# Reshaping a minibinder against a DUF3459 domain-containing protein

The binder covered a surface where helix, strand and loops came together, mixing aromatic and aliphatic side chains with polar groups. This surface belonged to a DUF3459 domain-containing protein from Bacteroidota, possibly represented here by a single domain.

Target sequence: MHAPFAVFTQTMANGVPLIYSGQEEPVLRPLKFFDKDPMTFGKYERAKFYQTLLALRKRNPALAADASFRKVSVGDDRAVYAYVREKAGKKVLVILNLSNKEQTISVKEKALQGRPYNLFMYTNELLTTKPWKVEPWGYVVYEYGR

Starting binder, 77 residues: NFKKMKKKAKKFFKFLKKLLKDDKEAQKLIKKAEKLLAKGYTPASVANSGAFKALIGQPGNPPVPIKIMDEYQKIFN

Here is the predicted structure of the unmutated complex.
């Protein structure tokens, strides 16, 4: 149950000291999309997960220490934590399902619609007001401005 | 800046003690983390202790995880 917390800490300006470890927790995601991966369960996927986040943090100015932060509402605010970080025309939208239930997401802010890059799906996606679902303890990260 | 992060960690632990005051296991875990910090372990080492990871890895009770993330953002960012 640590993946959303890892996404949270790696997308914050100074989020490392309490959770940064060099020892990463297993991703608790039921990974049916990855059930064709025969590698050591959890260990390989965990390493790639953290490498993806670290690479994003290094390359994207929206995650710089002085980049802005604002919460956005995209679902049930008691279970869904979402925010935007922005600097120099670059934006990162983070959506975290902090519950053991499936959550319905809709991004109604027009500035966040379009064709952002979905970090963990490795592809640009059309993002409109059309609702979609995030699995229990799921996470989504979108990059804007390439 | 180790000193600045240490002050922030102490403030966050105070918040957790209040939020989780009725959770005896959480109180034990917070106290263990505070002792590590007081002994001079870095805030990163404290955050990686098994006790602290167990504390923050229990997100099954909304809105508690939301409150924890809100306060974390306020203190550390």
């Amino acid at each position: 149950m640590h993946a959303p917390f890892a996404v949270f800490t790696q997308t914050m300006a100074n989020g490392v000291p309490l959770i940064y470890s060099g020892q990463e927790e297993p991703v608790l995601r039921p990974l049916k999309f990855f059930d064709k991966d025969p590698m050591t369960f959890g260990k390989y996927e965990r390493a790639k997960f953290y490498q993806t986040l670290l690479a994003l943090r290094k390359r994207n100015p929206a995650l710089a220490a002085d980049a802005s932060f604002r919460k956005v509402s995209v679902g049930d605010d008691r279970a869904v934590y979402a925010y935007v970080r922005e600097k120099a025309g670059k934006k990162v939208l983070v959506i975290l399902n902090l519950s053991n239930k499936e959550q319905t997401i809709s991004v109604k802010e027009k500035a966040l619609q379009g064709r952002p890059y979905n970090l963990f799906m490795y592809t640009n996606e059309l993002l409109t007001t059309k609702p979609w679902k995030v699995e229990p303890w799921g996470y989504v990260v979108y990059e804007y401005g390439r | 800046n180790f000193k600045k992060m240490k002050k922030k960690a102490k403030k966050f632990f105070k918040f957790l003690k209040k939020l989780l005051k009725d959770d005896k296991e959480a109180q034990k875990l917070i106290k263990k983390a505070e002792k590590l910090l007081a002994k001079g372990y870095t805030p990163a080492s404290v955050a990686n202790s098994g006790a602290f990871k167990a504390l923050i890895g229990q997100p099954g009770n909304p809105p508690v995880p939301i409150k924890i993330m809100d306060e974390y953002q306020k203190i550390f960012n």

All structures were computed rather than measured, so every effect on binding is a prediction.

Initially, the binder relied mostly on helix 4. Its Met69 lay among target Phe5, Phe8, Tyr81, Leu96 and Leu98, while its Asp70 formed a salt bridge with target Lys71 and a hydrogen bond to target Tyr81. Each variant was made from, and compared with, the incumbent, meaning the best design up to then. Swaps always refer to the binder.

## F12D+A47G

Combining F12D in helix 1 with A47G in helix 3 gave a predicted loss. Neither original residue had steadily touched the target, yet the variant could not be placed reliably. Aspartate may have disturbed the binder's own packing, or glycine loosened its helix, but the effects were not separated.

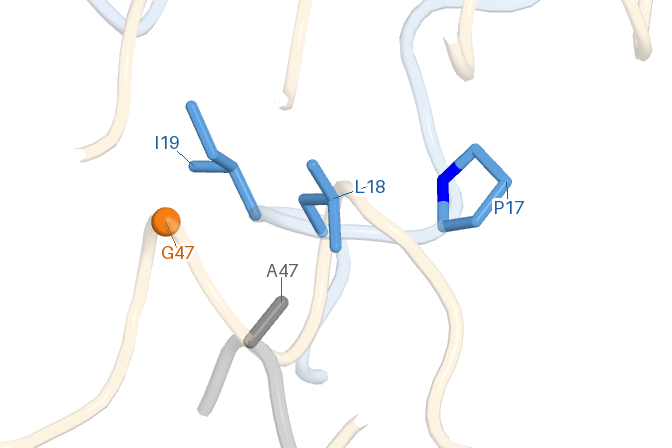
A47G with the variant laid onto the earlier pose, showing the old side chain in gray, the new in orange and target Pro17, Leu18 and Ile19 in blue. In every panel, a dashed line is a polar contact in that particular model; the text goes by what most predictions agree on, which may be fewer bonds.

## F76K

F76K, in helix 4, was predicted to weaken binding. Binder Phe76 had made a backbone hydrogen bond to target Asn14, and the lysine variant had no dependable pose. Since lysine offers the same backbone groups, the side chain probably mattered indirectly.

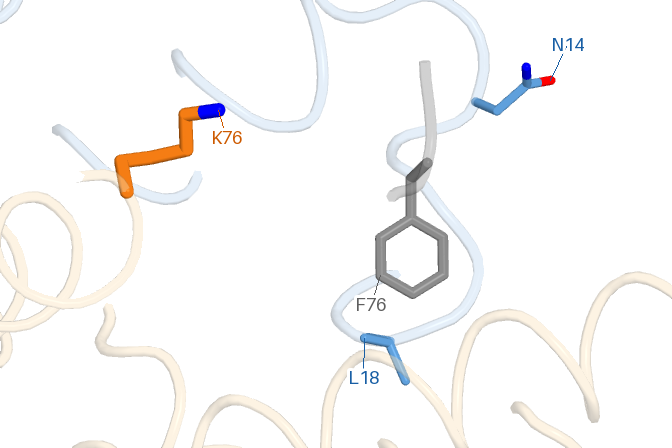
F76K laid onto the earlier pose, beside target Asn14 and Leu18.

## F76L

Leucine at the same position also brought a predicted loss, again with uncertain placement. Hydrophobicity alone seemed insufficient, and the two swaps together suggested that the aromatic ring helped position this end of the helix. The starting design remained the incumbent.

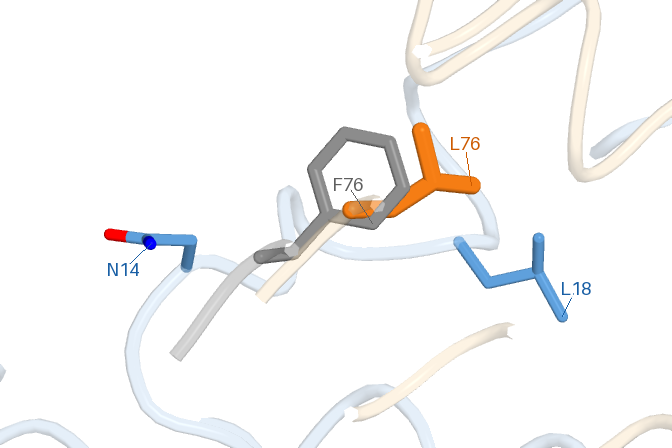
F76L with target Asn14 and Leu18.

## S49I

S49I, in helix 3, produced a large predicted gain and became the incumbent. The serine had lacked a steady partner, whereas isoleucine rested against target Leu18, a suitable match between aliphatic side chains.

The pose also shifted. Binder Asn48 hydrogen-bonded to the backbone of target Thr9 and met target Gly15, and binder Phe52 reached target Thr9. Binder Met5 and Phe76 lost their interactions with target Asn14, and binder Pro65 left target Leu98. Recruiting helix 3 apparently outweighed those losses.

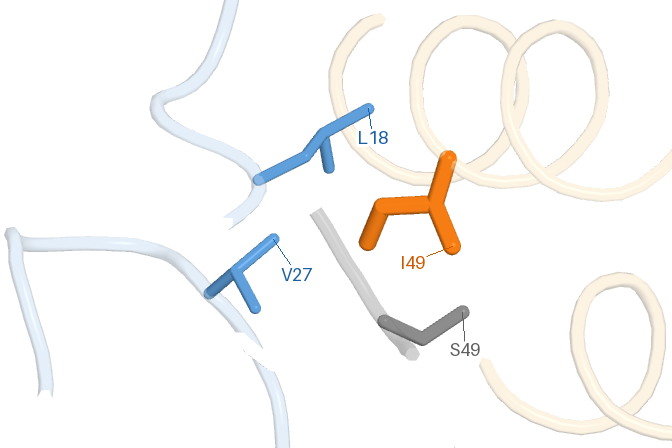
S49I with the old binder laid onto the new pose, near target Leu18 and Val27.

## A33F

A33F, in helix 2, was predicted to strengthen binding and was kept. Alanine had made no steady contact, and the new ring only grazed target Val27. Binder Ile49 also reached target Val16, so the benefit may have come partly from better seating of the neighboring helix.

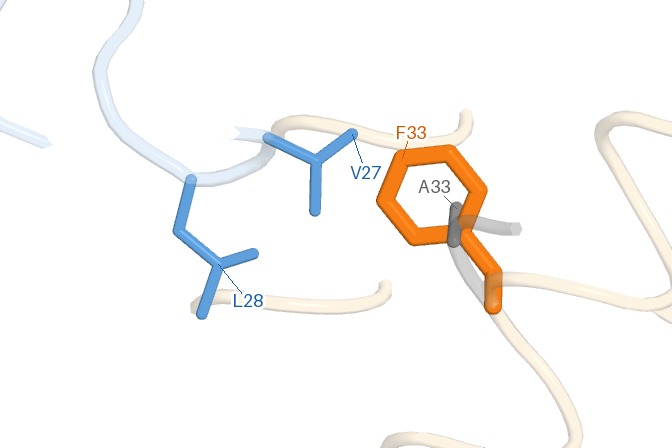
A33F beside target Val27 and Leu28.

## I66K

With I66K, in helix 4, came a large predicted loss. Isoleucine had lain against target Arg78 and Tyr81, and no reliable pose emerged without it. Lysine probably both spoiled that nonpolar fit and brought positive charge too near the target's arginine.

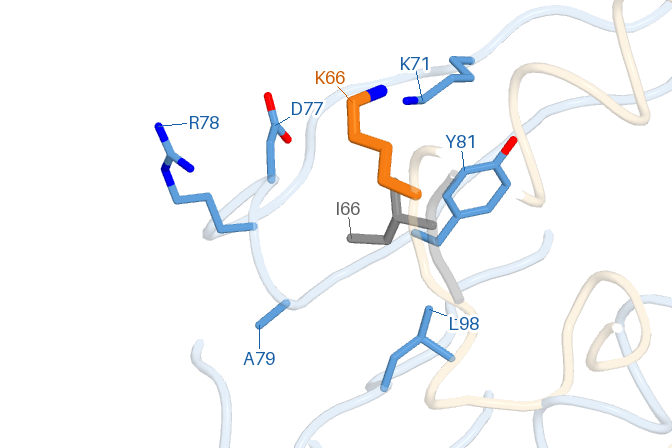
I66K laid onto the earlier pose, among target Lys71, Arg78, Tyr81 and Leu98.

## S45I+L55M+I56S+P62I

These swaps, three in helix 3 and P62I in helix 4, yielded a predicted gain and were all carried forward. Binder Ile45 settled against target Val16, which serine had only brushed. Binder Met55 retained target Phe5, while binder Ser56 kept target His2 but released that phenylalanine. Binder Ile62, like the proline, met target Leu98 and Ser99.

Elsewhere, binder Phe52 gained target Pro38, and binder Asn48 lost interactions with target Gly15 and Val16. Fuller hydrophobic packing or removal of a helical proline could have helped, but no single swap could be credited.

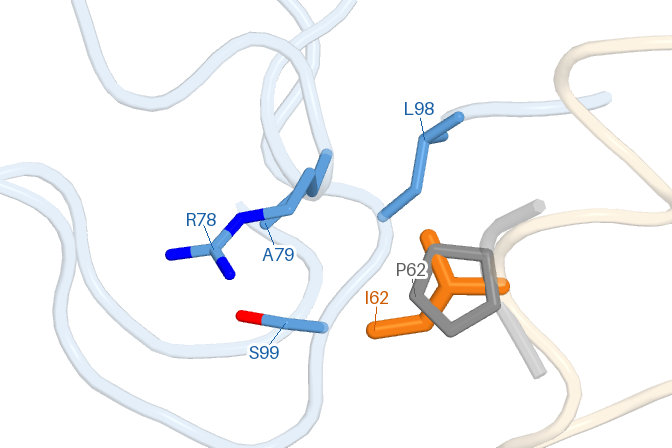
P62I with target Arg78, Ala79, Leu98 and Ser99.

## Q73D

Q73D, in helix 4, was predicted to weaken binding greatly. Both residues touched target Phe69, and binder Met55 even gained target Phe8, so the contacts did not explain the result. One possible cost was stripping water from a short, charged side chain beside an aromatic ring.

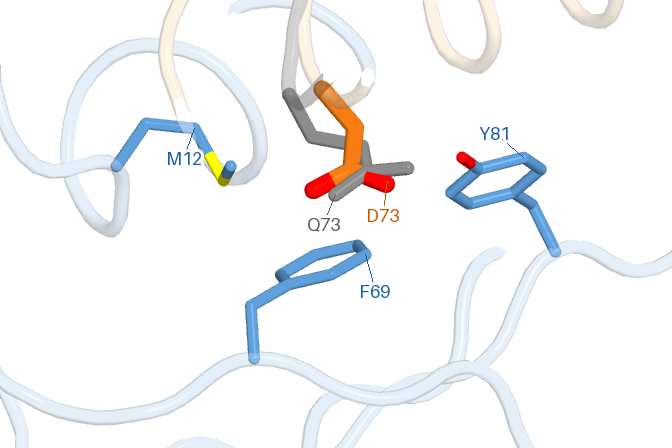
Q73D near target Met12, Phe69 and Tyr81.

## N48T

A predicted loss followed N48T in helix 3. Asparagine had hydrogen-bonded to the backbone of target Thr9 and Asn14. Threonine touched target Thr9 and Val16 but made neither bond, presumably because it lacked the amide's reach. New contacts elsewhere, including binder Lys53 with target Phe33, did not compensate.

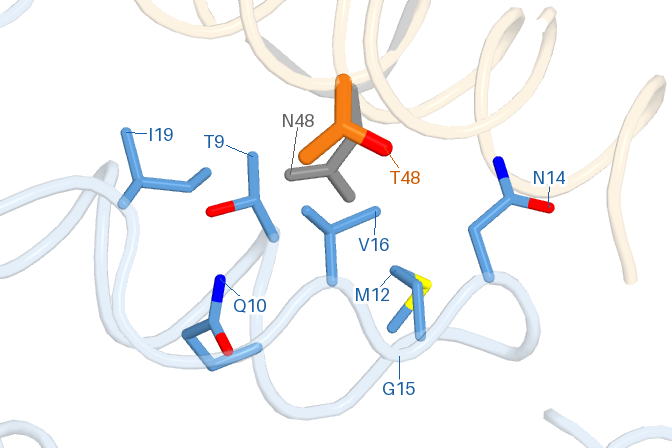
N48T beside target Thr9, Asn14, Gly15 and Val16.

## M69A

Making the M69A swap in helix 4 caused a large predicted loss. Alanine still touched target Phe8 and Tyr81, but could not reach the methionine's other target partners, Phe5, Leu96 and Leu98. Removing the long, flexible side chain probably left this hydrophobic pocket underfilled.

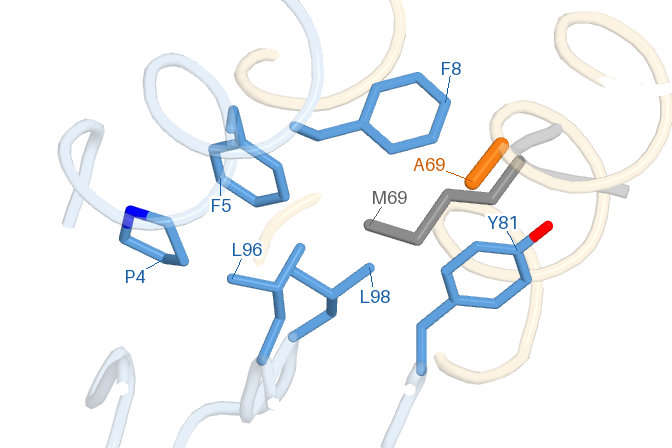
M69A among target Phe5, Phe8, Tyr81, Leu96 and Leu98.

## Q73S

Q73S left predicted binding about the same, and the incumbent stayed. Serine preserved the contact with target Phe69. Tolerance of this small, neutral residue suggested that aspartate's problem had been its charge more than its length.

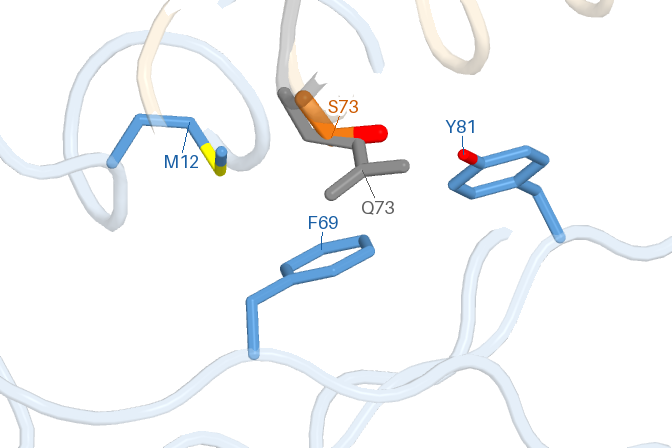
Q73S with target Met12, Phe69 and Tyr81.

## K32M+Y41F+A44F+Q73N

Together, these swaps were predicted to weaken binding. In helix 2, binder residue 32 traded target Phe34 for Leu31. In the following loop, binder Phe41 kept target Val27 but lost target Pro30, while binder Phe44 in helix 3 met target Asn14 as alanine had. Binder Asn73 retained target Phe69, reached target Phe8 and hydrogen-bonded to target Tyr81. Those additions did not ensure a better design, and the source of the loss remained unresolved.

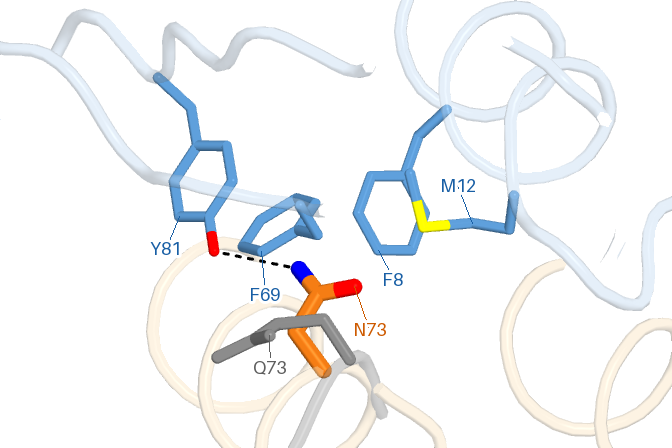
Q73N near target Phe8, Met12, Phe69 and Tyr81.

## P59A+P65V

Replacing prolines in a loop (P59A) and helix 4 (P65V) gave a predicted gain and a new incumbent. Binder residue 59 moved from target Met1 to Phe5, and binder Val65 kept target Phe5 while adding target Leu98.

Binder Lys53, Met55 and Ile66 gained target Phe33, Phe8 and Leu98, respectively, although binder Met69 lost target Leu96. Proline restricts the backbone and cannot donate a helical hydrogen bond, so the pair may have let this segment settle more closely.

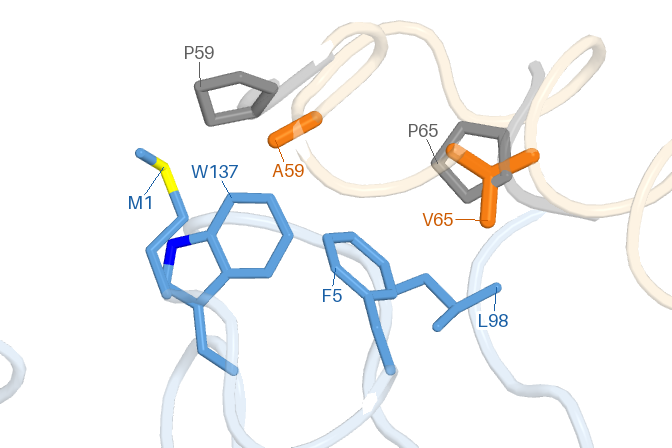
P59A+P65V with target Met1, Phe5, Leu98 and Trp137.

## F52M+D70N

Predicted binding hardly changed with F52M+D70N, which was not kept. In helix 3, methionine retained target Phe5 and Ala6 and exchanged target Phe34 for Met1. In helix 4, asparagine preserved the hydrogen bond to target Tyr81 but lost the salt bridge with target Lys71. That bridge seemed dispensable, unless the swaps offset each other.

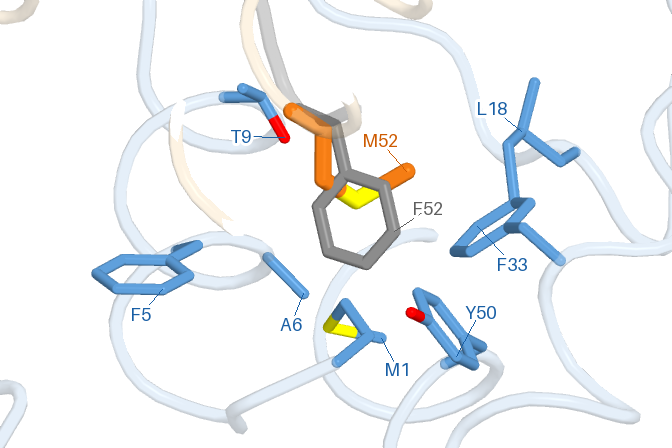
F52M beside target Met1, Phe5, Ala6 and Phe33.

## M55R+A59Y+Q73E+F76S

This combination led to a large predicted loss and could not be placed with confidence. Previously, binder Met55 and Ala59 had both touched target Phe5, binder Gln73 had met target Phe69, and binder Phe76 had rested on target Asn14. Charges beside aromatic surfaces, crowding in the loop and removal of the binder's Phe76 ring were all plausible causes.

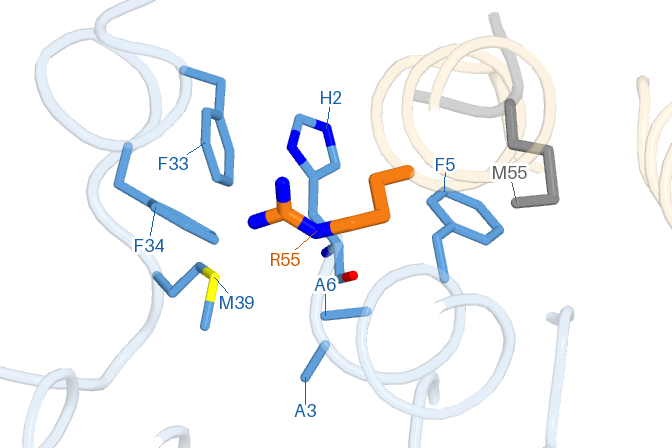
M55R laid onto the earlier pose, near target His2, Phe5, Phe33 and Phe34.

## A47L+N77Y

A47L in helix 3, paired with N77Y at the binder's end, was predicted to weaken binding. Leucine, like alanine, only skimmed target Asn14. Tyrosine kept the asparagine's interactions with target Ala13 and Phe69, adding packing and a hydrogen bond with target Arg85. Binder Asn48 gained a bond to target Gln10 but stopped resting against target Thr9. The contacts offered no clear explanation.

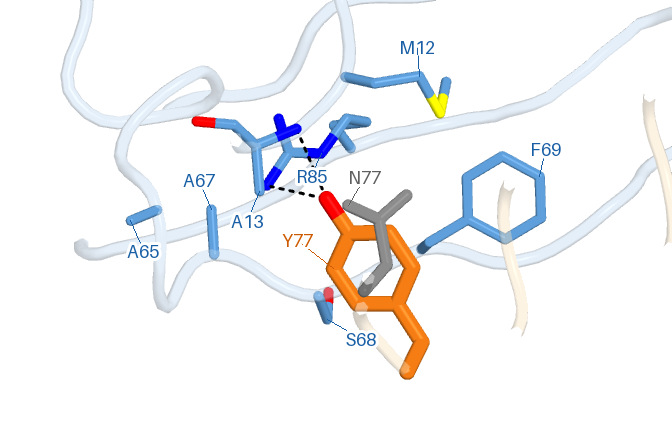
N77Y with target Met12, Ala13, Phe69 and Arg85.

## Y41R

The loop swap Y41R made little predicted difference and was not adopted. Arginine touched target Val27 as tyrosine had, perhaps through its aliphatic stem, while binder Ile66 lost target Leu98.

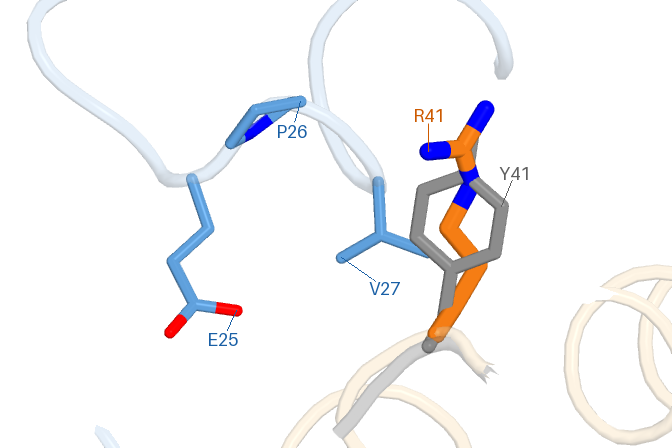
Y41R beside target Glu25, Pro26 and Val27.

## I62L

I62L, in helix 4, was predicted to bind about as well as the incumbent, which stayed. Both isomers met target Ala79, Leu98 and Ser99. Although some contacts elsewhere dropped away, the position seemed tolerant of either branching pattern.

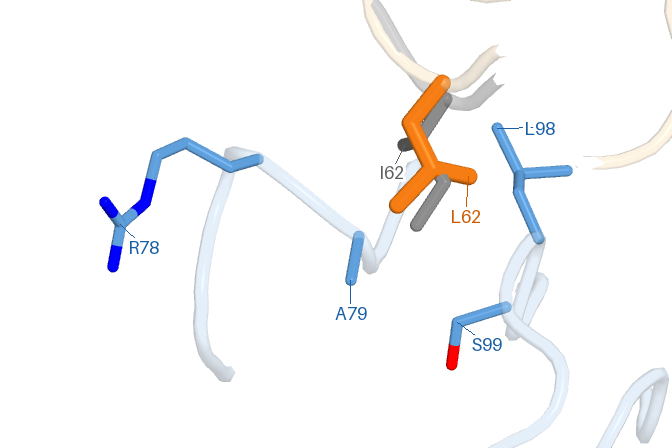
I62L among target Arg78, Ala79, Leu98 and Ser99.

## The resulting design

The best design carried A33F+S45I+S49I+L55M+I56S+P59A+P62I+P65V. It showed a large predicted gain over the start, with a confidently modeled interface.

Final sequence: NFKKMKKKAKKFFKFLKKLLKDDKEAQKLIKKFEKLLAKGYTPAIVANIGAFKAMSGQAGNIPVVIKIMDEYQKIFN

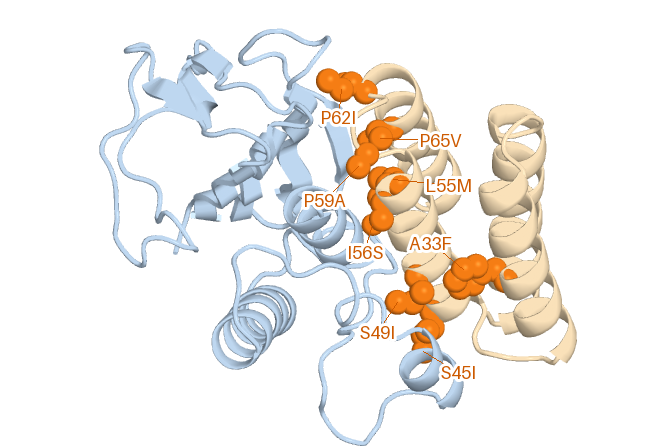
The whole final complex, with the target pale blue, the binder pale orange and side chains that differ from the start as orange spheres.

## What this target wanted from a binder

The predictions favored hydrophobic packing from both helices 3 and 4. On the binder, that meant isoleucine at 49 against target Leu18 and Leu31, isoleucine at 66 against target Arg78 and Tyr81, and a long methionine at 69 against target Phe8, Tyr81 and Leu98. They also favored asparagine at binder position 48 for bonding to the target backbone, and phenylalanine at 33 and 76. Isoleucine at 45 and nonpolar replacements for the binder's prolines at 59, 62 and 65 were supported only within groups of swaps.

Binder position 41 accepted tyrosine or arginine, 62 isoleucine or leucine, and 73 glutamine or serine. The predictions argued against lysine at 66, aspartate at 73, shortening 48 or 69, and removing the ring at 76.